Designing a nanobody against a Terriglobia acyl-CoA thioesterase

A tyrosine lies on a strand of our target, an acyl-CoA thioesterase from Terriglobia, with an arginine and an acidic loop nearby. Our binder, a nanobody, is modelled against this patch.

The target sequence, possibly one domain of the protein, is: MSTRAPFAWRSRIRFVDTDASCRIHYSALFRHLETAEDEFMRSLGFAYSERAPAHLSYPRVHVEADYLAALRYDDPIYITVGVSKLGTSSYTLEFNVYLEETSEVAASGIVTVVCMSTKTQKACPLPEDLREALSGQRT

The starting nanobody is: DVQLQESGGGLVQAGGSLRLSCAASGSIDSFFIVGWWRQAPGKEREFVARITDDGSIYLADSVKGRFTISIDSAENTLALQMNRLKPEDTAVYYCFAVGNYLYWGQGTQVTVSS

Backbone model:
Amino acid sequence: MSTRAPFAWRSRIRFVDTDASCRIHYSALFRHLETAEDEFMRSLGFAYSERAPAHLSYPRVHVEADYLAALRYDDPIYITVGVSKLGTSSYTLEFNVYLEETSEVAASGIVTVVCMSTKTQKACPLPEDLREALSGQRT
Amino acid sequence: DVQLQESGGGLVQAGGSLRLSCAASGSIDSFFIVGWWRQAPGKEREFVARITDDGSIYLADSVKGRFTISIDSAENTLALQMNRLKPEDTAVYYCFAVGNYLYWGQGTQVTVSS
Repeated sequence: MSTRAPFAWRSRIRFVDTDASCRIHYSALFRHLETAEDEFMRSLGFAYSERAPAHLSYPRVHVEADYLAALRYDDPIYITVGVSKLGTSSYTLEFNVYLEETSEVAASGIVTVVCMSTKTQKACPLPEDLREALSGQRT
Repeated sequence: DVQLQESGGGLVQAGGSLRLSCAASGSIDSFFIVGWWRQAPGKEREFVARITDDGSIYLADSVKGRFTISIDSAENTLALQMNRLKPEDTAVYYCFAVGNYLYWGQGTQVTVSS
């Protein structure tokens, strides 16, 4: 059975991400995950910089991370992104962070995003074109 | 999408050599990492070796000095030369490549008998 190849984005642990021990601060991981999410969405034709319609917003409502190996200043990494859950009004992205040197997983995470009407302040169905694009990326 | 196909696996006596090859349907030079993982029965996948786009080569400690990884750009293939094989090297070997996506091959069996 074929397995869909997840999107991958190359990055590097920056000095600003680290504490005095040169290990990544636990919160800095999420900035890298957000960048990978941005690039993933861009690859699908839904770049966040090309503003959503004025009546919709996409708040992130849940995040998780597991730290499995040390990430240190100047470590080259790559982050994979896939869609692990796709609901009517929401989707969940799954991330794996690989150390480029060993290709082993150093961290994993998830982010859940909700489509919300700015007019009603309530969840609303994902636009159909976005849903179609995300459905093609299910893991 | 890119397809990766491993070949060259088989049965070999301990101390012997084997050369694995991985053919890519797209340009292998377009990836920033290409490499090999292996998985022995009942064990988790284990990193073996990889080459980055700057030509840097990394090998797992368990195979250093015995395995060599290389790219043949003209043939558009990734190779793993395995020398002085041990029974512990018995595993399914997977080619992988990372670019805009992380691709895996289907694997090729290597069996090293004593």

Every structure and binding change here comes from computation, and none has been checked by experiment. Numbering runs sequentially along each chain, without an antibody scheme.

That tyrosine is the target's Tyr78, and the binder's CDR1 rests against it. CDR2 faces target Arg10, Glu100 and Glu101, while CDR3 runs alongside target Ala5 to Ala8. All mutations are in the binder, and each mutant is built from and compared with the reference, the best design so far.

We begin with p.Phe32Trp in CDR1, plus p.Thr52Val and p.Tyr58Lys in CDR2. The phenylalanine touches target Arg10 and Tyr78, the threonine Glu100, and the tyrosine Glu101. This mutant is predicted to bind more strongly, and becomes the reference. Trp32 lies across target Ala8, Trp9 and Arg10, Val52 still meets target Glu100, and Lys58 adds a salt bridge to target Glu101. Charge pairing and a broader ring may both help, but we cannot divide the credit.

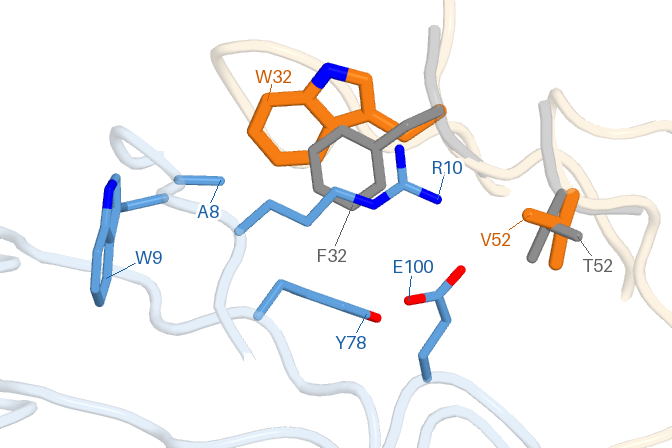
The p.Phe32Trp and p.Thr52Val sites, with old side chains in gray, new ones in orange, and target residues including Arg10, Tyr78 and Glu100 in blue. Each close-up shows one of several predicted models, with close polar atoms joined by dashes; the text counts only contacts that most of the models share.

Next, p.Ile33Leu alters a CDR1 residue touching target Tyr78 and Glu100. The prediction flags a possible affinity gain, and we keep it. Leu33 touches only target Tyr78, while its neighbor Trp32 trades target Ala8 and Trp9 for Tyr78 and Glu100. Moving the side chain's branch point may let the tryptophan settle better.

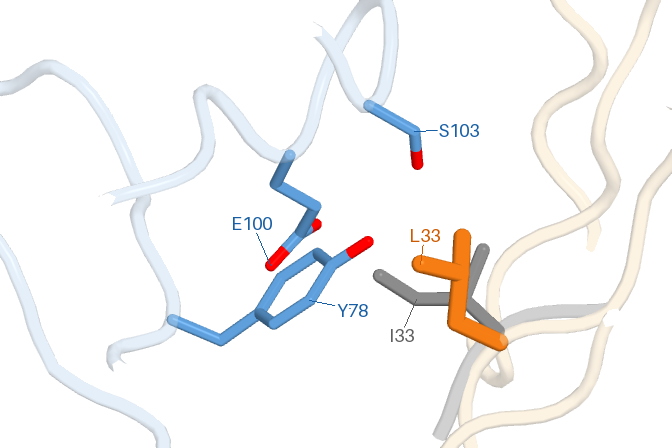
The p.Ile33Leu site with target Tyr78, Glu100 and Ser103.

Now we combine p.Leu33Glu with p.Phe96Leu and p.Tyr101Val in CDR3. The old residues meet target Tyr78, Ser103 and Ala5 to Phe7, respectively. Predicted binding deteriorates sharply, so the reference stays. No reliable arrangement of the complex emerges, leaving the new charge and the lost rings as suspects only.

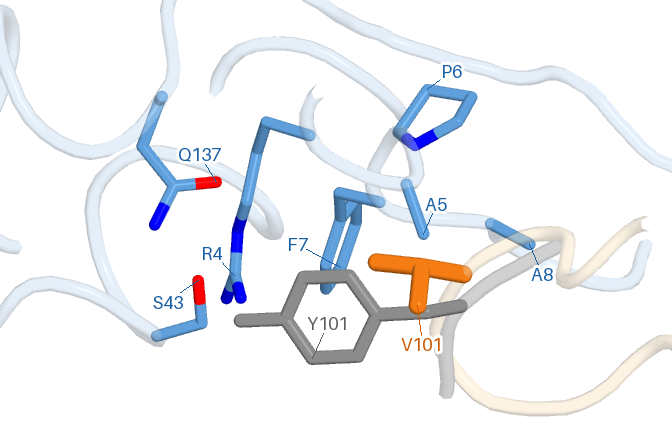
The p.Tyr101Val mutation laid onto the reference's pose, near target Ala5, Pro6 and Phe7.

With p.Leu102Val we shorten a CDR3 leucine that touches target Pro6, Thr80 and Tyr98 and shares a backbone hydrogen bond with that proline. The mutant is expected to bind less strongly, and is set aside. Valine keeps the bond but loses target Thr80 and Tyr98, suggesting that reach matters here.

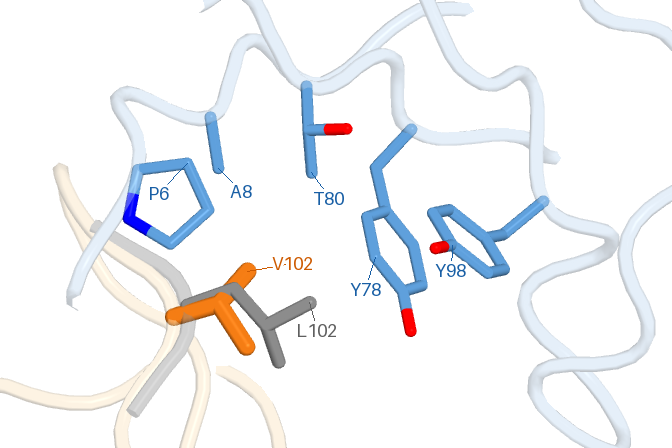
The p.Leu102Val site with target Pro6, Thr80 and Tyr98.

Consider p.Val52Lys, p.Tyr101Asn and p.Tyr103Gly together. The valine touches target Glu100, and the CDR3 tyrosines between them cover target Ala5 to Phe7. The prediction flags a possible large affinity loss. Lys52 forms salt bridges with target Glu100 and Glu101 but approaches the like charge of Arg10. Asn101 retains only target Ala5, hydrogen bonding to its backbone, and Gly103 hardly reaches it. Repulsion and lost aromatic surface may outweigh the new bonds.

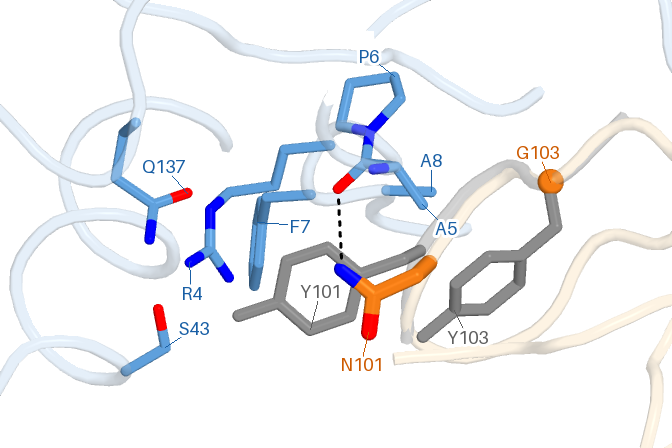
The p.Tyr101Asn and p.Tyr103Gly sites along target Arg4 to Ala8.

The mutation p.Lys58Asn replaces the lysine paired with target Glu101. Modelled binding deteriorates greatly. Asn58 only grazes that glutamate, and binder Trp32, Phe96 and Leu102 also lose contacts. A short, neutral side chain seems poorly suited to reaching the acidic loop.

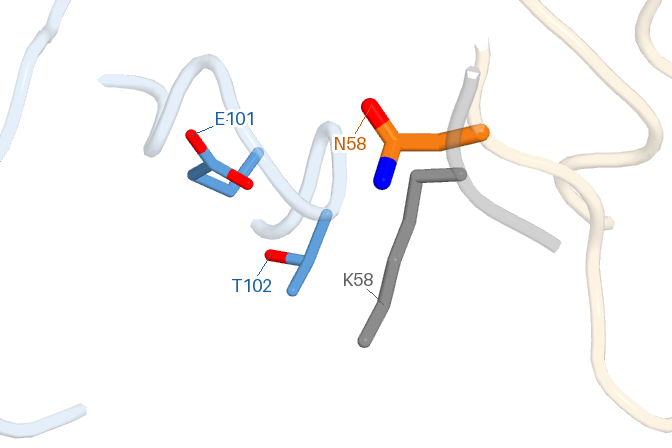
The p.Lys58Asn site with target Glu101 and Thr102.

Back in CDR1, p.Leu33Tyr puts a ring where leucine meets target Tyr78. This mutant is predicted to bind much less strongly. It cannot be placed on the target with confidence, so crowding is only a guess.

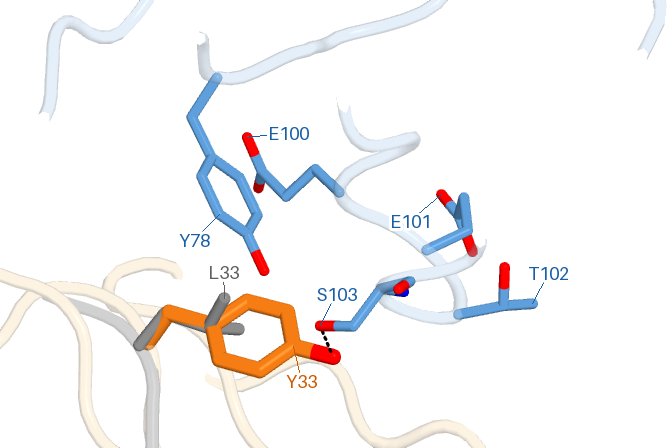
The p.Leu33Tyr site with target Tyr78 and Glu100 to Ser103.

In CDR2, p.Arg50His replaces an arginine that rests on target Glu101 and hydrogen bonds to the backbone there and at Glu100. A large affinity loss is flagged in the prediction. Histidine keeps only the Glu101 interactions, while binder Trp32 and Val52 leave target Glu100 and framework Phe47 leaves target Thr102. Arginine's length and charge probably help seat the binder on this loop.

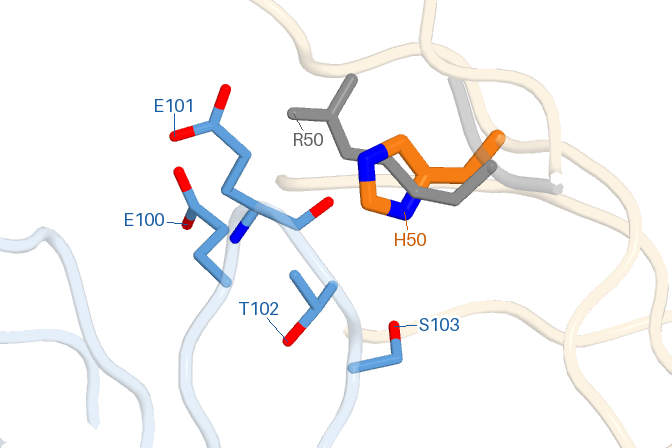
The p.Arg50His site beside target Glu100 to Ser103.

Now take p.Trp32Tyr, p.Val52Gly and p.Asp53Asn. The tryptophan spans target Arg10, Tyr78 and Glu100, the valine touches Glu100, and the CDR2 aspartate forms a salt bridge with Arg10. Computed binding deteriorates steeply. Tyr32 misses target Tyr78, and neither Gly52 nor Asn53 holds a lasting contact. Any of these losses could contribute.

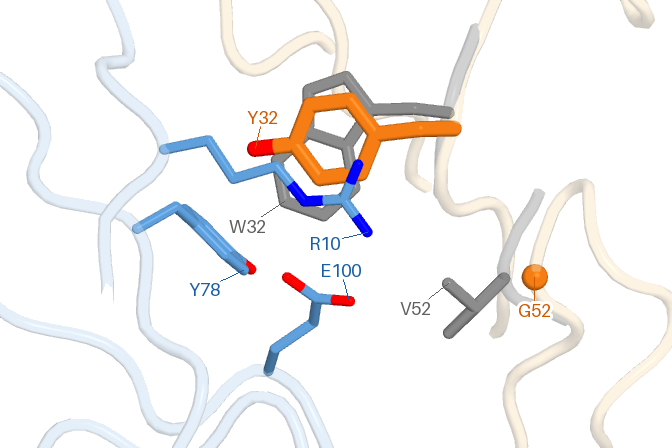
The p.Trp32Tyr and p.Val52Gly sites with target Arg10, Tyr78 and Glu100.

With p.Arg50Ala, a methyl group replaces the side chain bonded to the backbone of target Glu100 and Glu101. The mutant is expected to bind far less strongly. Ala50 makes no stable contact, and Val52 again leaves target Glu100, supporting the idea that arginine anchors this region.

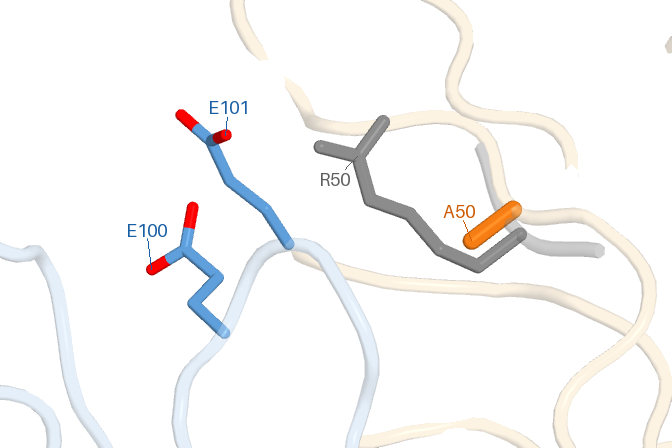
The p.Arg50Ala site with target Glu100 and Glu101.

Next come p.Leu33Phe, p.Tyr101Phe and p.Tyr103Lys, at residues touching target Tyr78, Ala5 to Phe7, and Ala5, respectively. The calculation flags a possible large drop in affinity. There is no trustworthy complex to inspect. A ring at binder position 33 recalls the earlier tyrosine mutant, but the other mutations may contribute too.

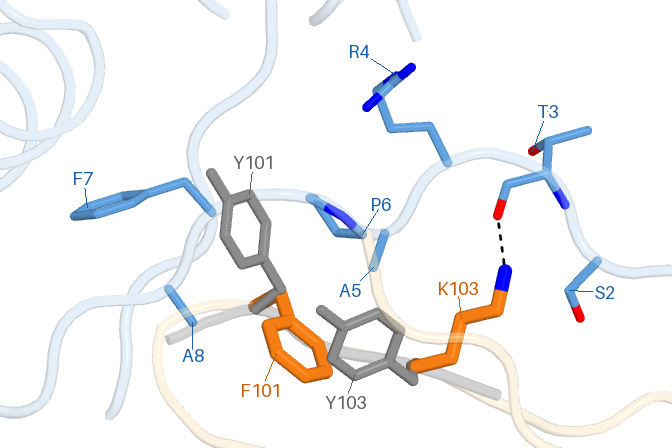
The p.Tyr101Phe and p.Tyr103Lys sites along target Ser2 to Ala8.

Another mutant joins p.Trp32Phe, p.Lys58Arg and p.Asn100Arg. The tryptophan covers target Arg10, Tyr78 and Glu100, the lysine pairs with Glu101, and the CDR3 asparagine bonds backbone to backbone with Ala8. Predicted binding deteriorates. The arginines preserve the salt bridge and backbone bond, and Arg100 adds contact with target Phe7, but Phe32 misses target Glu100. The smaller ring is a plausible cause, though it is not isolated here.

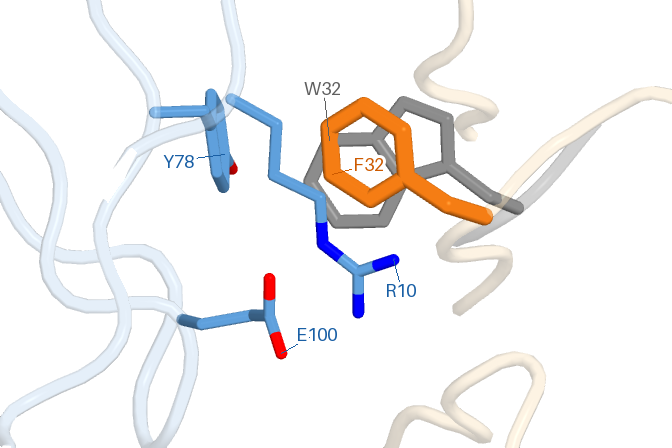
The p.Trp32Phe site with target Arg10, Tyr78 and Glu100.

What about p.Trp32Tyr alone, at that same contact with target Arg10, Tyr78 and Glu100? This mutant is predicted to bind less strongly. Tyr32 retains only target Arg10, suggesting that it takes tryptophan's fused rings to span this surface.

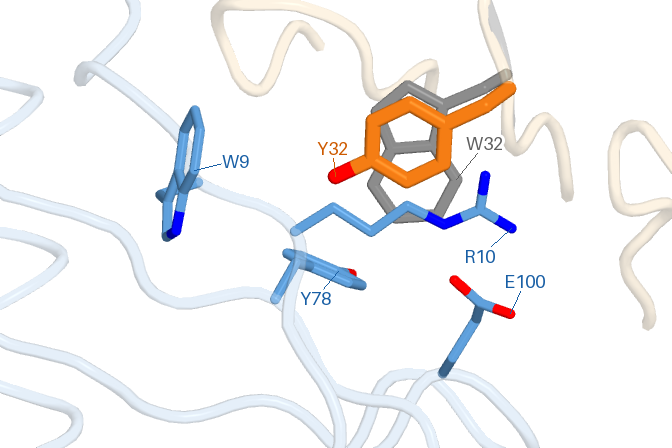
The p.Trp32Tyr site with target Trp9, Arg10, Tyr78 and Glu100.

In CDR3, p.Leu102Phe enlarges the residue lying against target Pro6, Thr80 and Tyr98. The prediction flags a possible affinity loss. Phenylalanine keeps those partners and the backbone bond, so the contacts do not explain the result.

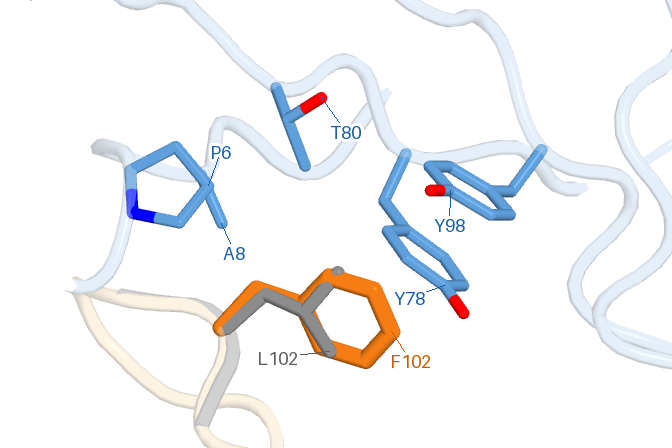
The p.Leu102Phe site with target Pro6, Thr80 and Tyr98.

The mutation p.Val98Ile adds one carbon to a CDR3 residue touching target Tyr78. Modelled binding deteriorates sharply. Ile98 keeps that contact and CDR3 gains others at target Arg4 and Ala5, but binder Leu33 leaves target Tyr78 and Lys58 loses its salt bridge. The added bulk may shift the whole nanobody.

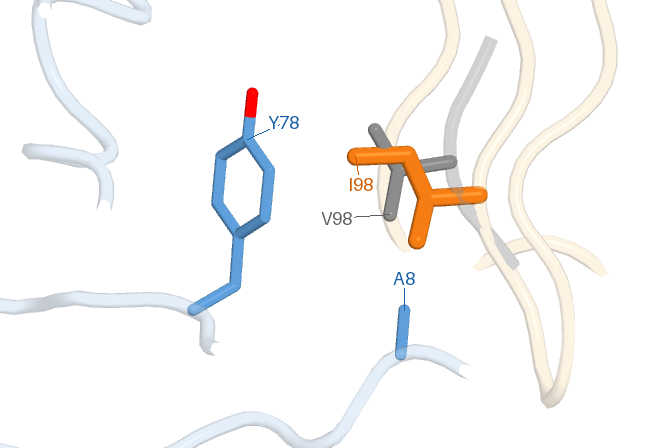
The p.Val98Ile site with target Ala8 and Tyr78.

Still on the reference established by p.Ile33Leu, p.Phe96Tyr adds a hydroxyl to the CDR3 ring resting on target Ser103. This mutant is expected to bind more strongly, and becomes the reference. Tyr96 hydrogen bonds to that serine, and framework Trp37 to the backbone of target Thr102. These bonds apparently outweigh the one binder Arg50 loses with target Glu100.

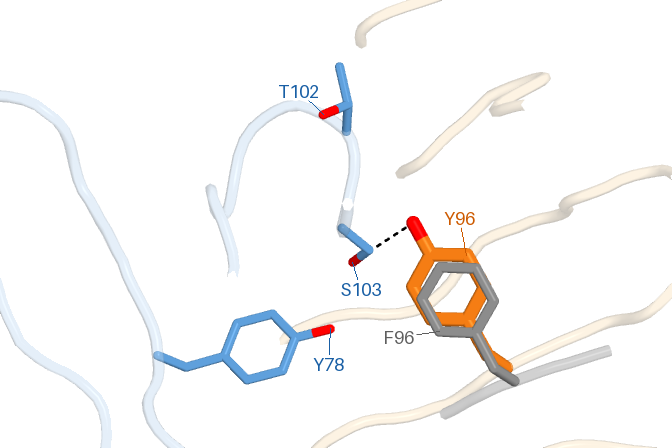
The p.Phe96Tyr site with target Tyr78, Thr102 and Ser103.

From there, p.Tyr96His exchanges the tyrosine bonded to target Ser103 for a smaller polar ring. The prediction flags a possible large affinity loss, and tyrosine stays. His96 only brushes target Tyr78 and Ser103, the binder's Trp37 bond disappears, and CDR1 contacts rearrange. Histidine is probably too short to do tyrosine's job.

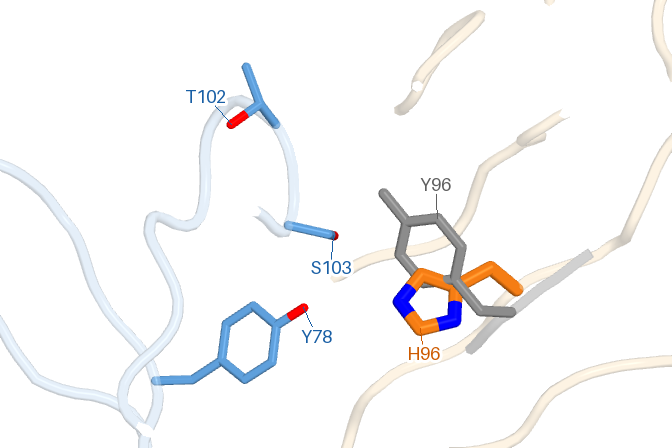
The p.Tyr96His site with target Tyr78, Thr102 and Ser103.

The best design overall therefore carries p.Phe32Trp, p.Ile33Leu, p.Thr52Val, p.Tyr58Lys and p.Phe96Tyr. It is predicted to bind far better than the start, with a confidently modelled interface.

Its sequence is: DVQLQESGGGLVQAGGSLRLSCAASGSIDSFWLVGWWRQAPGKEREFVARIVDDGSIKLADSVKGRFTISIDSAENTLALQMNRLKPEDTAVYYCYAVGNYLYWGQGTQVTVSS

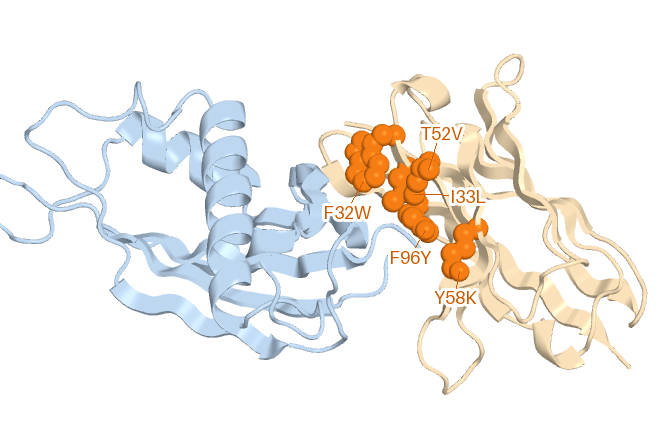
The final complex, with the target pale blue, the binder pale orange, and side chains that differ from the start as orange spheres.

So what does this target want? Around its Tyr78, the predictions favor a broad tryptophan at binder position 32, leucine at 33 and a compact valine at 98. At its acidic loop, they favor long, positive side chains, binder Arg50 and Lys58, although the final model shows the lysine touching target Glu101 and Thr102 without a salt bridge. Target Ser103 suits a ring that can reach it with a hydrogen bond, binder Tyr96.

Along target Ala5 to Ala8, the favored design makes backbone bonds from positions 100 and 102, with leucine preferred at 102. It also keeps Tyr101 and Tyr103 there, Val52 against target Glu100, and Asp53 opposite target Arg10, though these positions are only changed in combinations. The predictions argue against a ring at binder position 33, extra bulk at 98, smaller rings at 32 or 96, short side chains at 50 or 58, and either valine or phenylalanine at 102.